The target is an HPt domain-containing protein from an unclassified Brevundimonas, and the sequence used here may be just one domain of it. Its binding site takes in the N-terminal residues, the helix that follows them and a later helical stretch, which together offer hydrophobic side chains, arginines and serines.

Target sequence: MTDPLEALRARFIERCRTDLAVLKAAPDEAELALTIHRLAGSAGSFGFPTISAIAADIDMSLRSGDARSREQLDNLIRVLEDAFTG

Starting minibinder, 78 residues: SAEFWRELAEAVREALEAPEEEREAAFYTAVGEFLRKAKGSVSEETRERLRQYVKRARDIEFFMELFLEVLDEWLASQ

In silico complex, binder last:
């Protein structure tokens, strides 16, 4: 019944819930980096610019070895939880 | 109608199969053709939303892969 763009947005939200679970499960460096990169690259398209911006900052921090990435990750987890679990 | 979306899905599939350096251009071409052909059949709101989703995508290949997956599923459910 929904048009395919509504289905696309719903699918992105579903993947965000999966990504949240991955992030909370203490992923290894490769899995973390891939998950963050995909969120940074896609969330803005579907109307989640705050998530996209936070993820992009983490993406940059991970690539540069910046120690702030842990605090940024905790913030992303909180934002995702607020948006998609409750 | 579903026919226009089916044509788009096939074009996106072809774009993903293209050489890496040609994929983005092939995708934009496919979206442009869809937007022109589906005028009058797909609402202006939906056409504008597609335009914005594509414009805002920071990783176009990831967008194409997700889009195709959803299109195929949606088309199968019609």
């Amino acid at each position: 019944m929904t048009d395919p763009l509504e289905a696309l947005r719903a699918r992105f939200i579903e993947r965000c819930r999966t990504d949240l679970a991955v992030l909370k499960a203490a992923p290894d460096e490769a899995e973390l980096a891939l998950t963050i990169h995909r969120l940074a690259g896609s969330a803005g398209s579907f109307g989640f610019p705050t998530i996209s911006a936070i993820a992009a900052d983490i993406d940059m921090s991970l690539r540069s070895g910046d120690a702030r990435s842990r605090e940024q990750l905790d913030n992303l987890i909180r934002v995702l939880e607020d948006a998609f679990t409750g | 109608s579903a026919e226009f979306w089916r044509e788009l899905a096939e074009a996106v599939r072809e774009a993903l199969e293209a050489p890496e350096e040609e994929r983005e251009a092939a995708f934009y071409t496919a979206v442009g053709e869809f937007l022109r052909k589906a005028k009058g059949s797909v609402s202006e709101e939906t056409r504008e939303r597609l335009r914005q989703y594509v414009k805002r995508a920071r990783d176009i290949e990831f967008f194409m892969e997700l889009f195709l997956e959803v299109l195929d599923e949606w088309l199968a459910s019609q």

All structures and binding outcomes here are computed and would need to be confirmed by experiment. The binder meets the target mainly through helices 3 and 4 and the loop between them. Each design makes substitutions in the parent sequence, the best binder so far, and is compared with it.

What does p.Arg49Phe + p.Leu66Met do? Predicted binding is about the same, so the parent sequence stays. In helix 3, Phe49 reaches beyond target Leu5 to Leu8, Ser45 and Phe46. In helix 4, Met66 trades target Leu8 and Arg15 for Arg11, while other binder residues lose contact with target Leu5. Gains and losses may cancel.

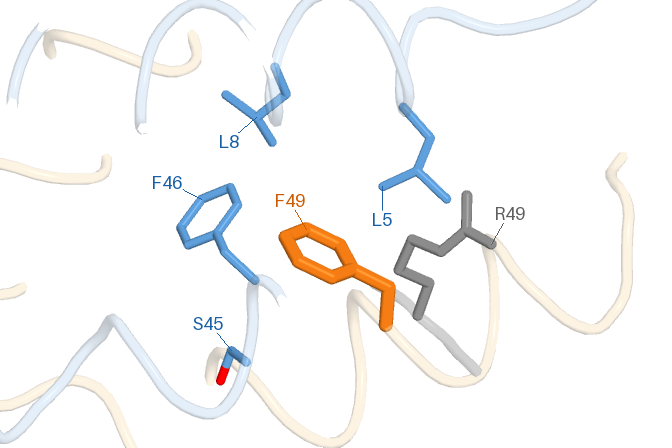
p.Arg49Phe near target Leu5, Leu8, Ser45 and Phe46, with the old binder overlaid on the new pose (old side chain gray, new orange, target blue). In every panel, a dashed line is a polar contact in that particular model; the text follows the consensus of the predictions, so the two can differ.

How does p.Arg49Tyr + p.Leu50Val + p.Phe63Leu + p.Phe67Trp fare? It is a poorer predicted binder. The original side chains cover target Leu5, Leu8 and Phe46. Reshaping them together may spoil that fit, but the design cannot be placed reliably on the target.

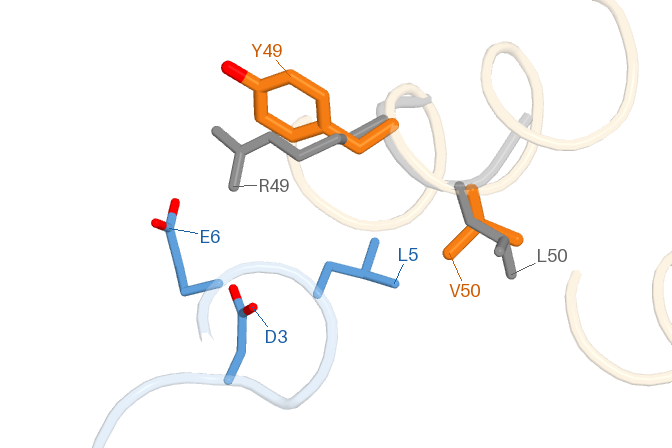
p.Arg49Tyr + p.Leu50Val overlaid on the parent's pose, near target Asp3, Leu5 and Glu6.

What follows from p.Ala57Asn + p.Phe62Tyr? This is a much better predicted binder and becomes the parent sequence. In the loop, Ala57 offers only a backbone hydrogen bond to target Ser45, whereas Asn57 nestles against target Ser42 and Ser45 and hydrogen-bonds to both. Tyr62 keeps contact with target Arg38 but leaves Ser42. A short amide suits serine hydroxyls, although neither substitution is tested alone.

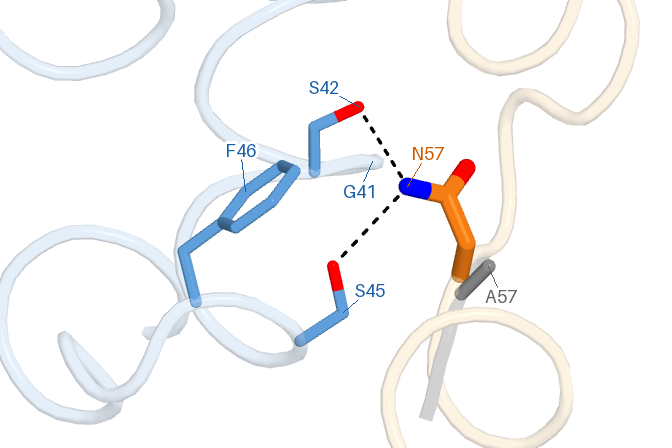
p.Ala57Asn beside target Gly41, Ser42, Ser45 and Phe46.

What about p.Val70Asp + p.Leu71Trp in helix 4? The result is a much poorer predicted binder. Asp70 gives up valine's contacts with target Ala7 and Leu8 and forms a salt bridge to Arg11, while binder Glu73 loses its own. Trp71 only grazes target Pro4. The charge probably compensates badly for lost hydrophobic contact.

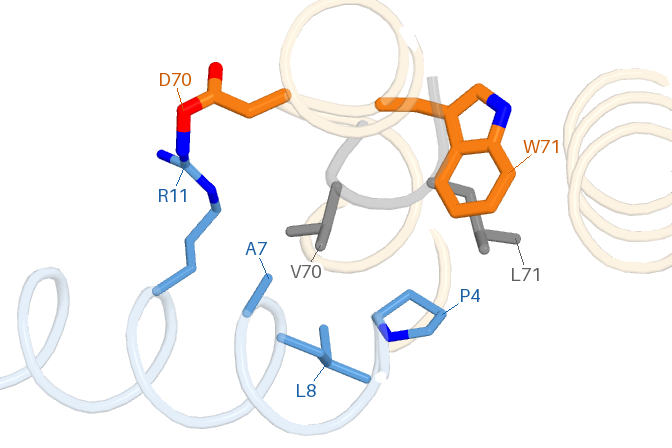
p.Val70Asp + p.Leu71Trp with target Pro4, Ala7, Leu8 and Arg11.

How does p.Thr46Leu + p.Arg49Lys + p.Arg58Asp + p.Phe63Tyr compare? It makes a far poorer predicted binder. Lys49 gains salt bridges to target Asp3 and Glu6, but Leu46 loses a hydrogen bond to target Asp3, and Tyr63 leaves target Leu8. Asp58 forfeits arginine's hydrogen bonds to target Ala40, Gly41 and Ser52, which may loosen the loop.

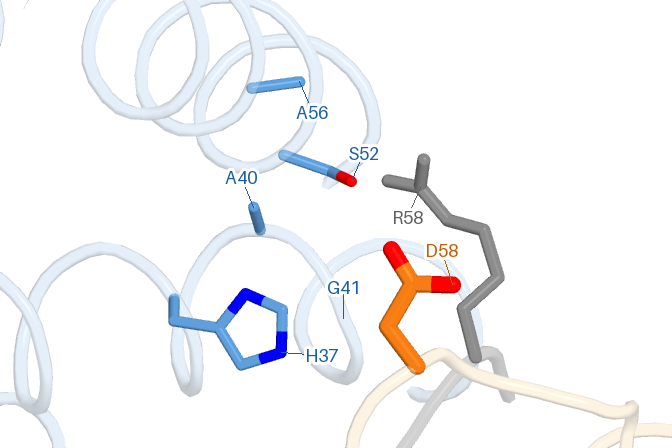
p.Arg58Asp near target His37, Ala40, Gly41 and Ser52.

What happens with p.Arg49His + p.Arg58Gln? The design is a poorer predicted binder. His49 hardly reaches target Leu5. Gln58 retains the backbone hydrogen bond to target Gly41 but not the bonds to Ala40 and Ser52, suggesting that arginine's reach is useful.

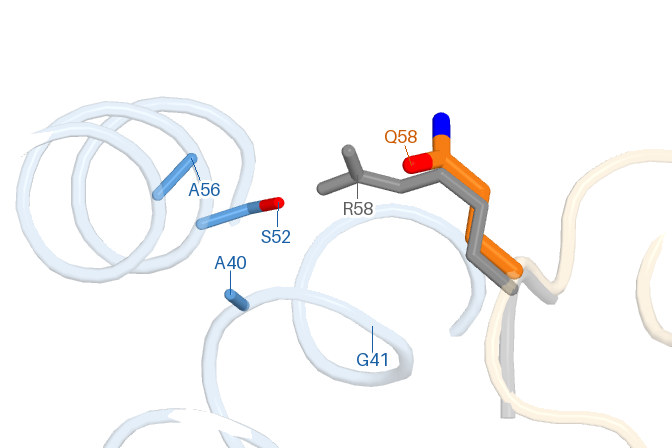
p.Arg58Gln near target Ala40, Gly41 and Ser52.

Where does p.Tyr62Thr + p.Leu66Phe lead? It gives a poorer predicted binder. Phe66 adds contacts with target Arg15 and Phe46, but the small Thr62 loses target Arg38, and the binder loop drops hydrogen bonds to target Ala40 and Ser42. These losses seem to outweigh the wider coverage.

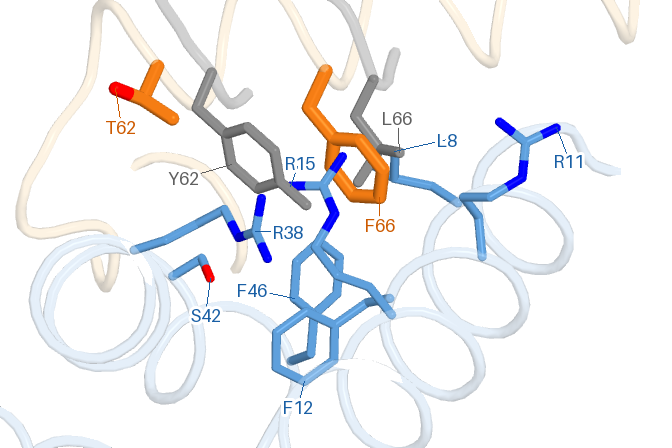
p.Tyr62Thr + p.Leu66Phe with target Phe12, Arg15, Arg38 and Phe46.

What is the effect of p.Thr46Gln + p.Tyr53Arg + p.Arg56Ser + p.Val70Ala? A better predicted binder results, and all four substitutions carry forward. Arg53 keeps tyrosine's contacts with target Leu5 and Phe46 and adds a hydrogen bond to the Leu5 backbone, despite lying near the like charge of target Arg9. Gln46 and Ser56 touch the target only lightly, and Ala70 keeps target Ala7 and Leu8 but loses Arg11. The new bond may help, though the contacts do not fully explain the gain.

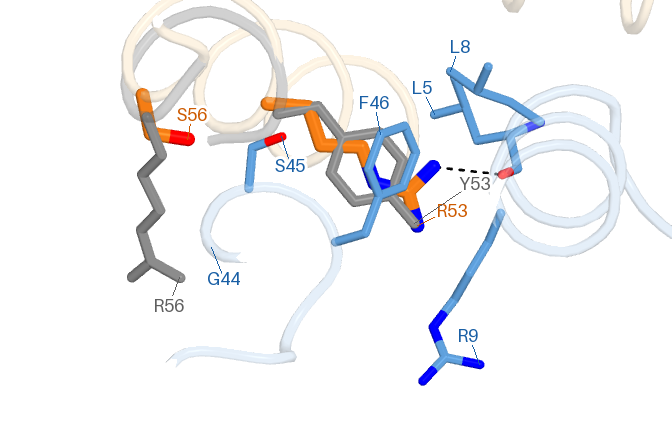
p.Tyr53Arg + p.Arg56Ser near target Leu5, Arg9, Ser45 and Phe46.

How does p.Gln46Leu + p.Tyr62Glu + p.Leu66Asp + p.Phe67Leu perform? It is a much poorer predicted binder, with no dependable model of the complex. In the parent, Tyr62 rests against target Arg38, and Leu66 against target Arg11, Phe12 and Arg15. Acids may match the arginines in charge yet lack the nonpolar surface needed here.

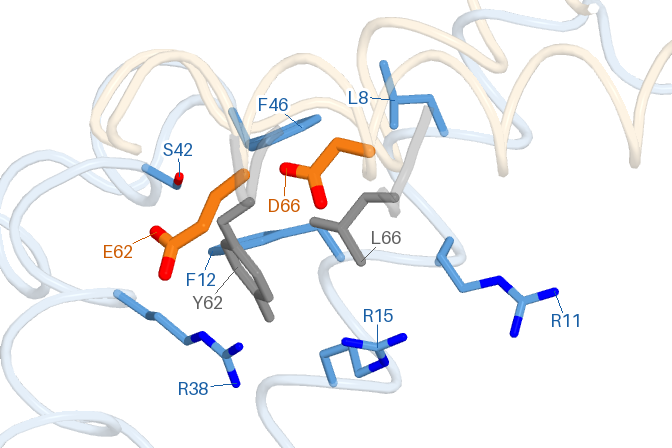
p.Tyr62Glu + p.Leu66Asp overlaid on the parent's pose, near target Arg11, Phe12, Arg15 and Arg38.

What comes of p.Asn57Gln + p.Phe63Tyr + p.Glu69Asp? These conservative substitutions yield a far poorer predicted binder. The longer Gln57 loses the hydrogen bond to target Ser42, Tyr63 again leaves target Leu8, and the shorter Asp69 bridges to target Arg15 but no longer Arg11. Exact shape appears to matter alongside chemical class.

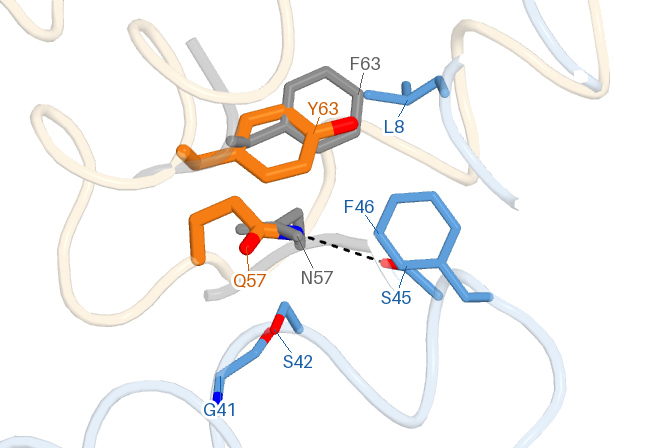
p.Asn57Gln + p.Phe63Tyr with target Leu8, Ser42, Ser45 and Phe46.

What does p.Ala11Gly + p.Leu35His change? It produces a poorer predicted binder. These positions, in helices 1 and 2, have no stable target contact before or after. Binder Phe67 loses target Leu5 and binder Trp74 gains target Met1, so the effect is presumably indirect.

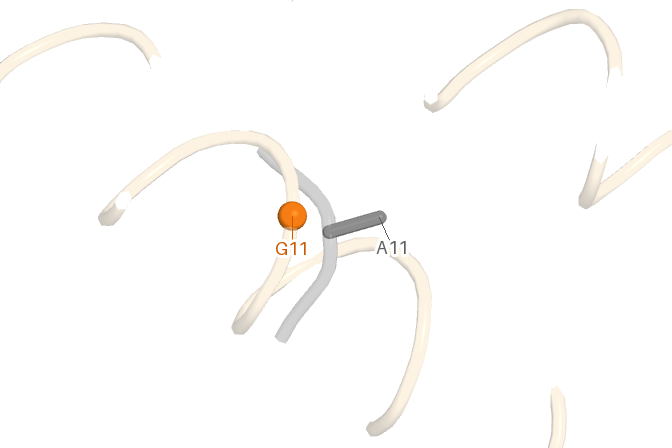
p.Ala11Gly, with no target residue close enough to draw.

And p.Leu50Met + p.Arg58Met + p.Leu71Arg? This design is a much poorer predicted binder. In the parent, Leu50 meets target Leu5, Arg58 holds target Gly41, and Leu71 brushes target Pro4. The new binding arrangement is too uncertain to show which change matters.

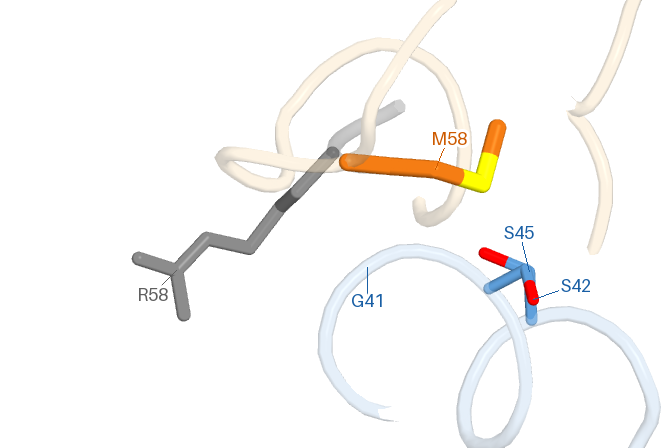
p.Arg58Met near target Gly41, Ser42 and Ser45.

How does p.Asn57His + p.Gln78Phe turn out? It is a far poorer predicted binder. His57 keeps the hydrogen bond to target Ser45 but not Ser42, and the binder's last residue loses a faint contact with target Met1. A ring may span the two serines less well than asparagine does.

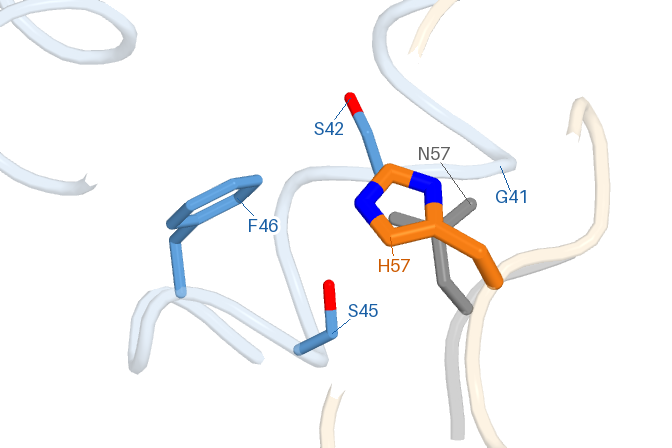
p.Asn57His beside target Gly41, Ser42, Ser45 and Phe46.

What results from p.Arg49Asn + p.Asp59Tyr? It is a comparable predicted binder, and the parent sequence stays. Tyr59 extends the loop's contact from target Gly41 to His37 and Arg38, perhaps offsetting the salt bridge to target Asp3 that Asn49 cannot make.

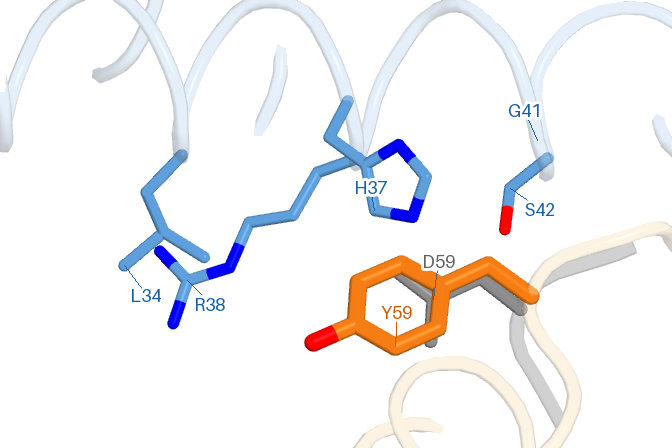
p.Asp59Tyr near target His37, Arg38 and Gly41.

What about p.Ala11Gly + p.Phe67Leu + p.Leu71Phe? This is a better predicted binder and becomes the parent sequence. Phe71 sits against target Pro4, which leucine only brushes, and binder Trp74 gains target Ala7. Leu67 gives up target Leu5 and scarcely meets Leu8, while Gly11 stays off the interface. Moving aromatic bulk one turn along helix 4 may improve the fit.

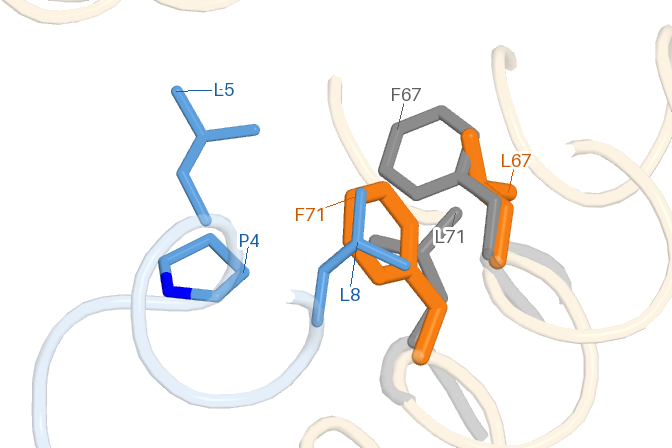
p.Phe67Leu + p.Leu71Phe with target Pro4, Leu5 and Leu8.

How does p.Asn57His + p.Glu69Tyr fare? The pair gives a poorer predicted binder. His57 makes only a backbone hydrogen bond to target Ser45, and Tyr69 leans on target Arg11 without glutamate's salt bridges to Arg11 and Arg15. New bonds from binder Ser56 to target Ser45 apparently do not compensate.

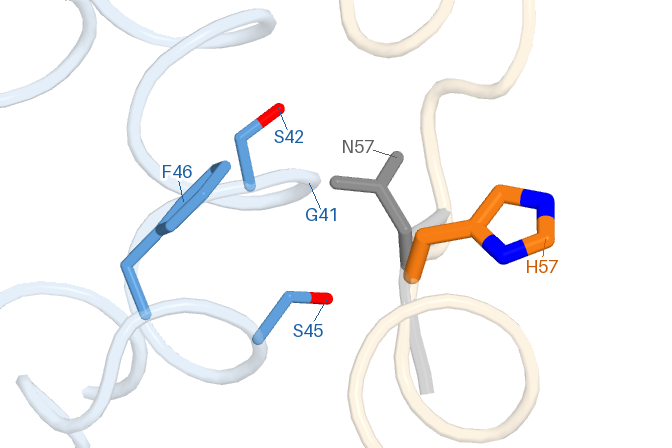
p.Asn57His with target Gly41, Ser42, Ser45 and Phe46.

What happens with p.Trp5Leu + p.Arg53Tyr? The outcome is a much poorer predicted binder. At binder position 5, leucine keeps target Pro4 but loses target Leu5. Tyr53 gains target Leu8 but lacks arginine's hydrogen bond to the target backbone. This fits a role for that bond, although the missing tryptophan could also be responsible.

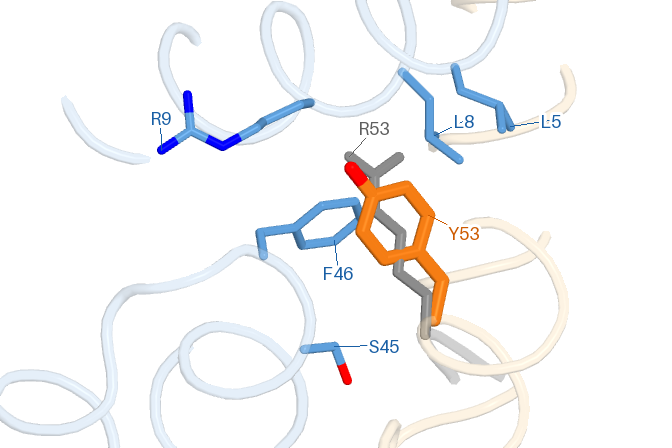
p.Arg53Tyr near target Leu5, Leu8, Arg9, Ser45 and Phe46.

Where does p.Lys37Ala + p.Asn57Leu + p.Tyr62Glu + p.Trp74Tyr lead? It makes a far poorer predicted binder, whose placement is unresolved. Binder Lys37 has no stable target contact to lose. Leucine cannot supply the side-chain hydrogen bonds of Asn57, Glu62 removes the ring beside target Arg38, and Tyr74 shrinks the one covering the target's N-terminus. Any of these could contribute.

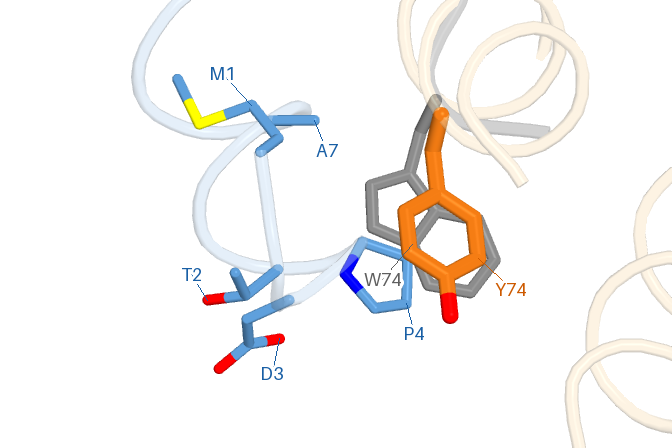
p.Trp74Tyr near target Met1, Asp3, Pro4 and Ala7.

The best design overall carries p.Ala11Gly + p.Thr46Gln + p.Tyr53Arg + p.Arg56Ser + p.Ala57Asn + p.Phe62Tyr + p.Phe67Leu + p.Val70Ala + p.Leu71Phe. It is a much better predicted binder than the start, with a confidently modelled interface.

Its sequence: SAEFWRELAEGVREALEAPEEEREAAFYTAVGEFLRKAKGSVSEEQRERLRQRVKSNRDIEYFMELLLEAFDEWLASQ

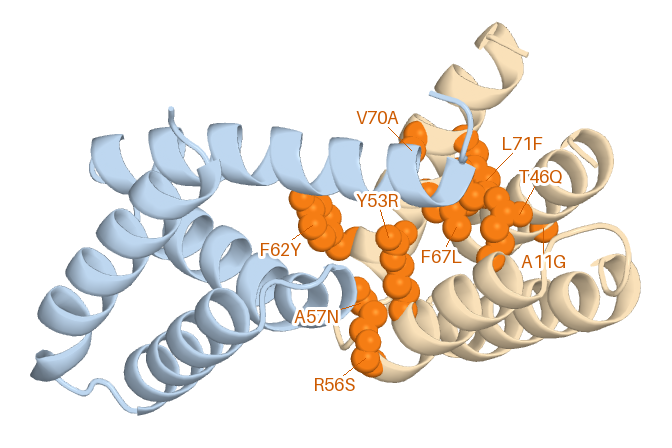
The whole final complex, with the target pale blue, the binder pale orange and side chains that differ from the start as orange spheres.

Because every design combines substitutions, the preferences at single positions are inferences. In the binder loop, the predictions favor Asn57, whose short amide bonds to target Ser42 and Ser45, and Arg58, which reaches target Ala40, Gly41 and Ser52. In helix 3 they favor Arg53, which joins nonpolar contact with a hydrogen bond to the backbone of target Leu5.

Elsewhere they favor aromatic Trp5, Phe71 and Trp74 around target Pro4, Phe63 against target Leu8 and Phe46, and Tyr62 against target Arg38. Nonpolar Leu66 and Ala70 cover the target's first helix, while Glu69 and Glu73 pair with its arginines. The predictions disfavor designs that enlarge binder residue 57, put tyrosine at 63, replace Glu69, or introduce acids at 58, 62, 66 or 70, even where a target arginine lies nearby.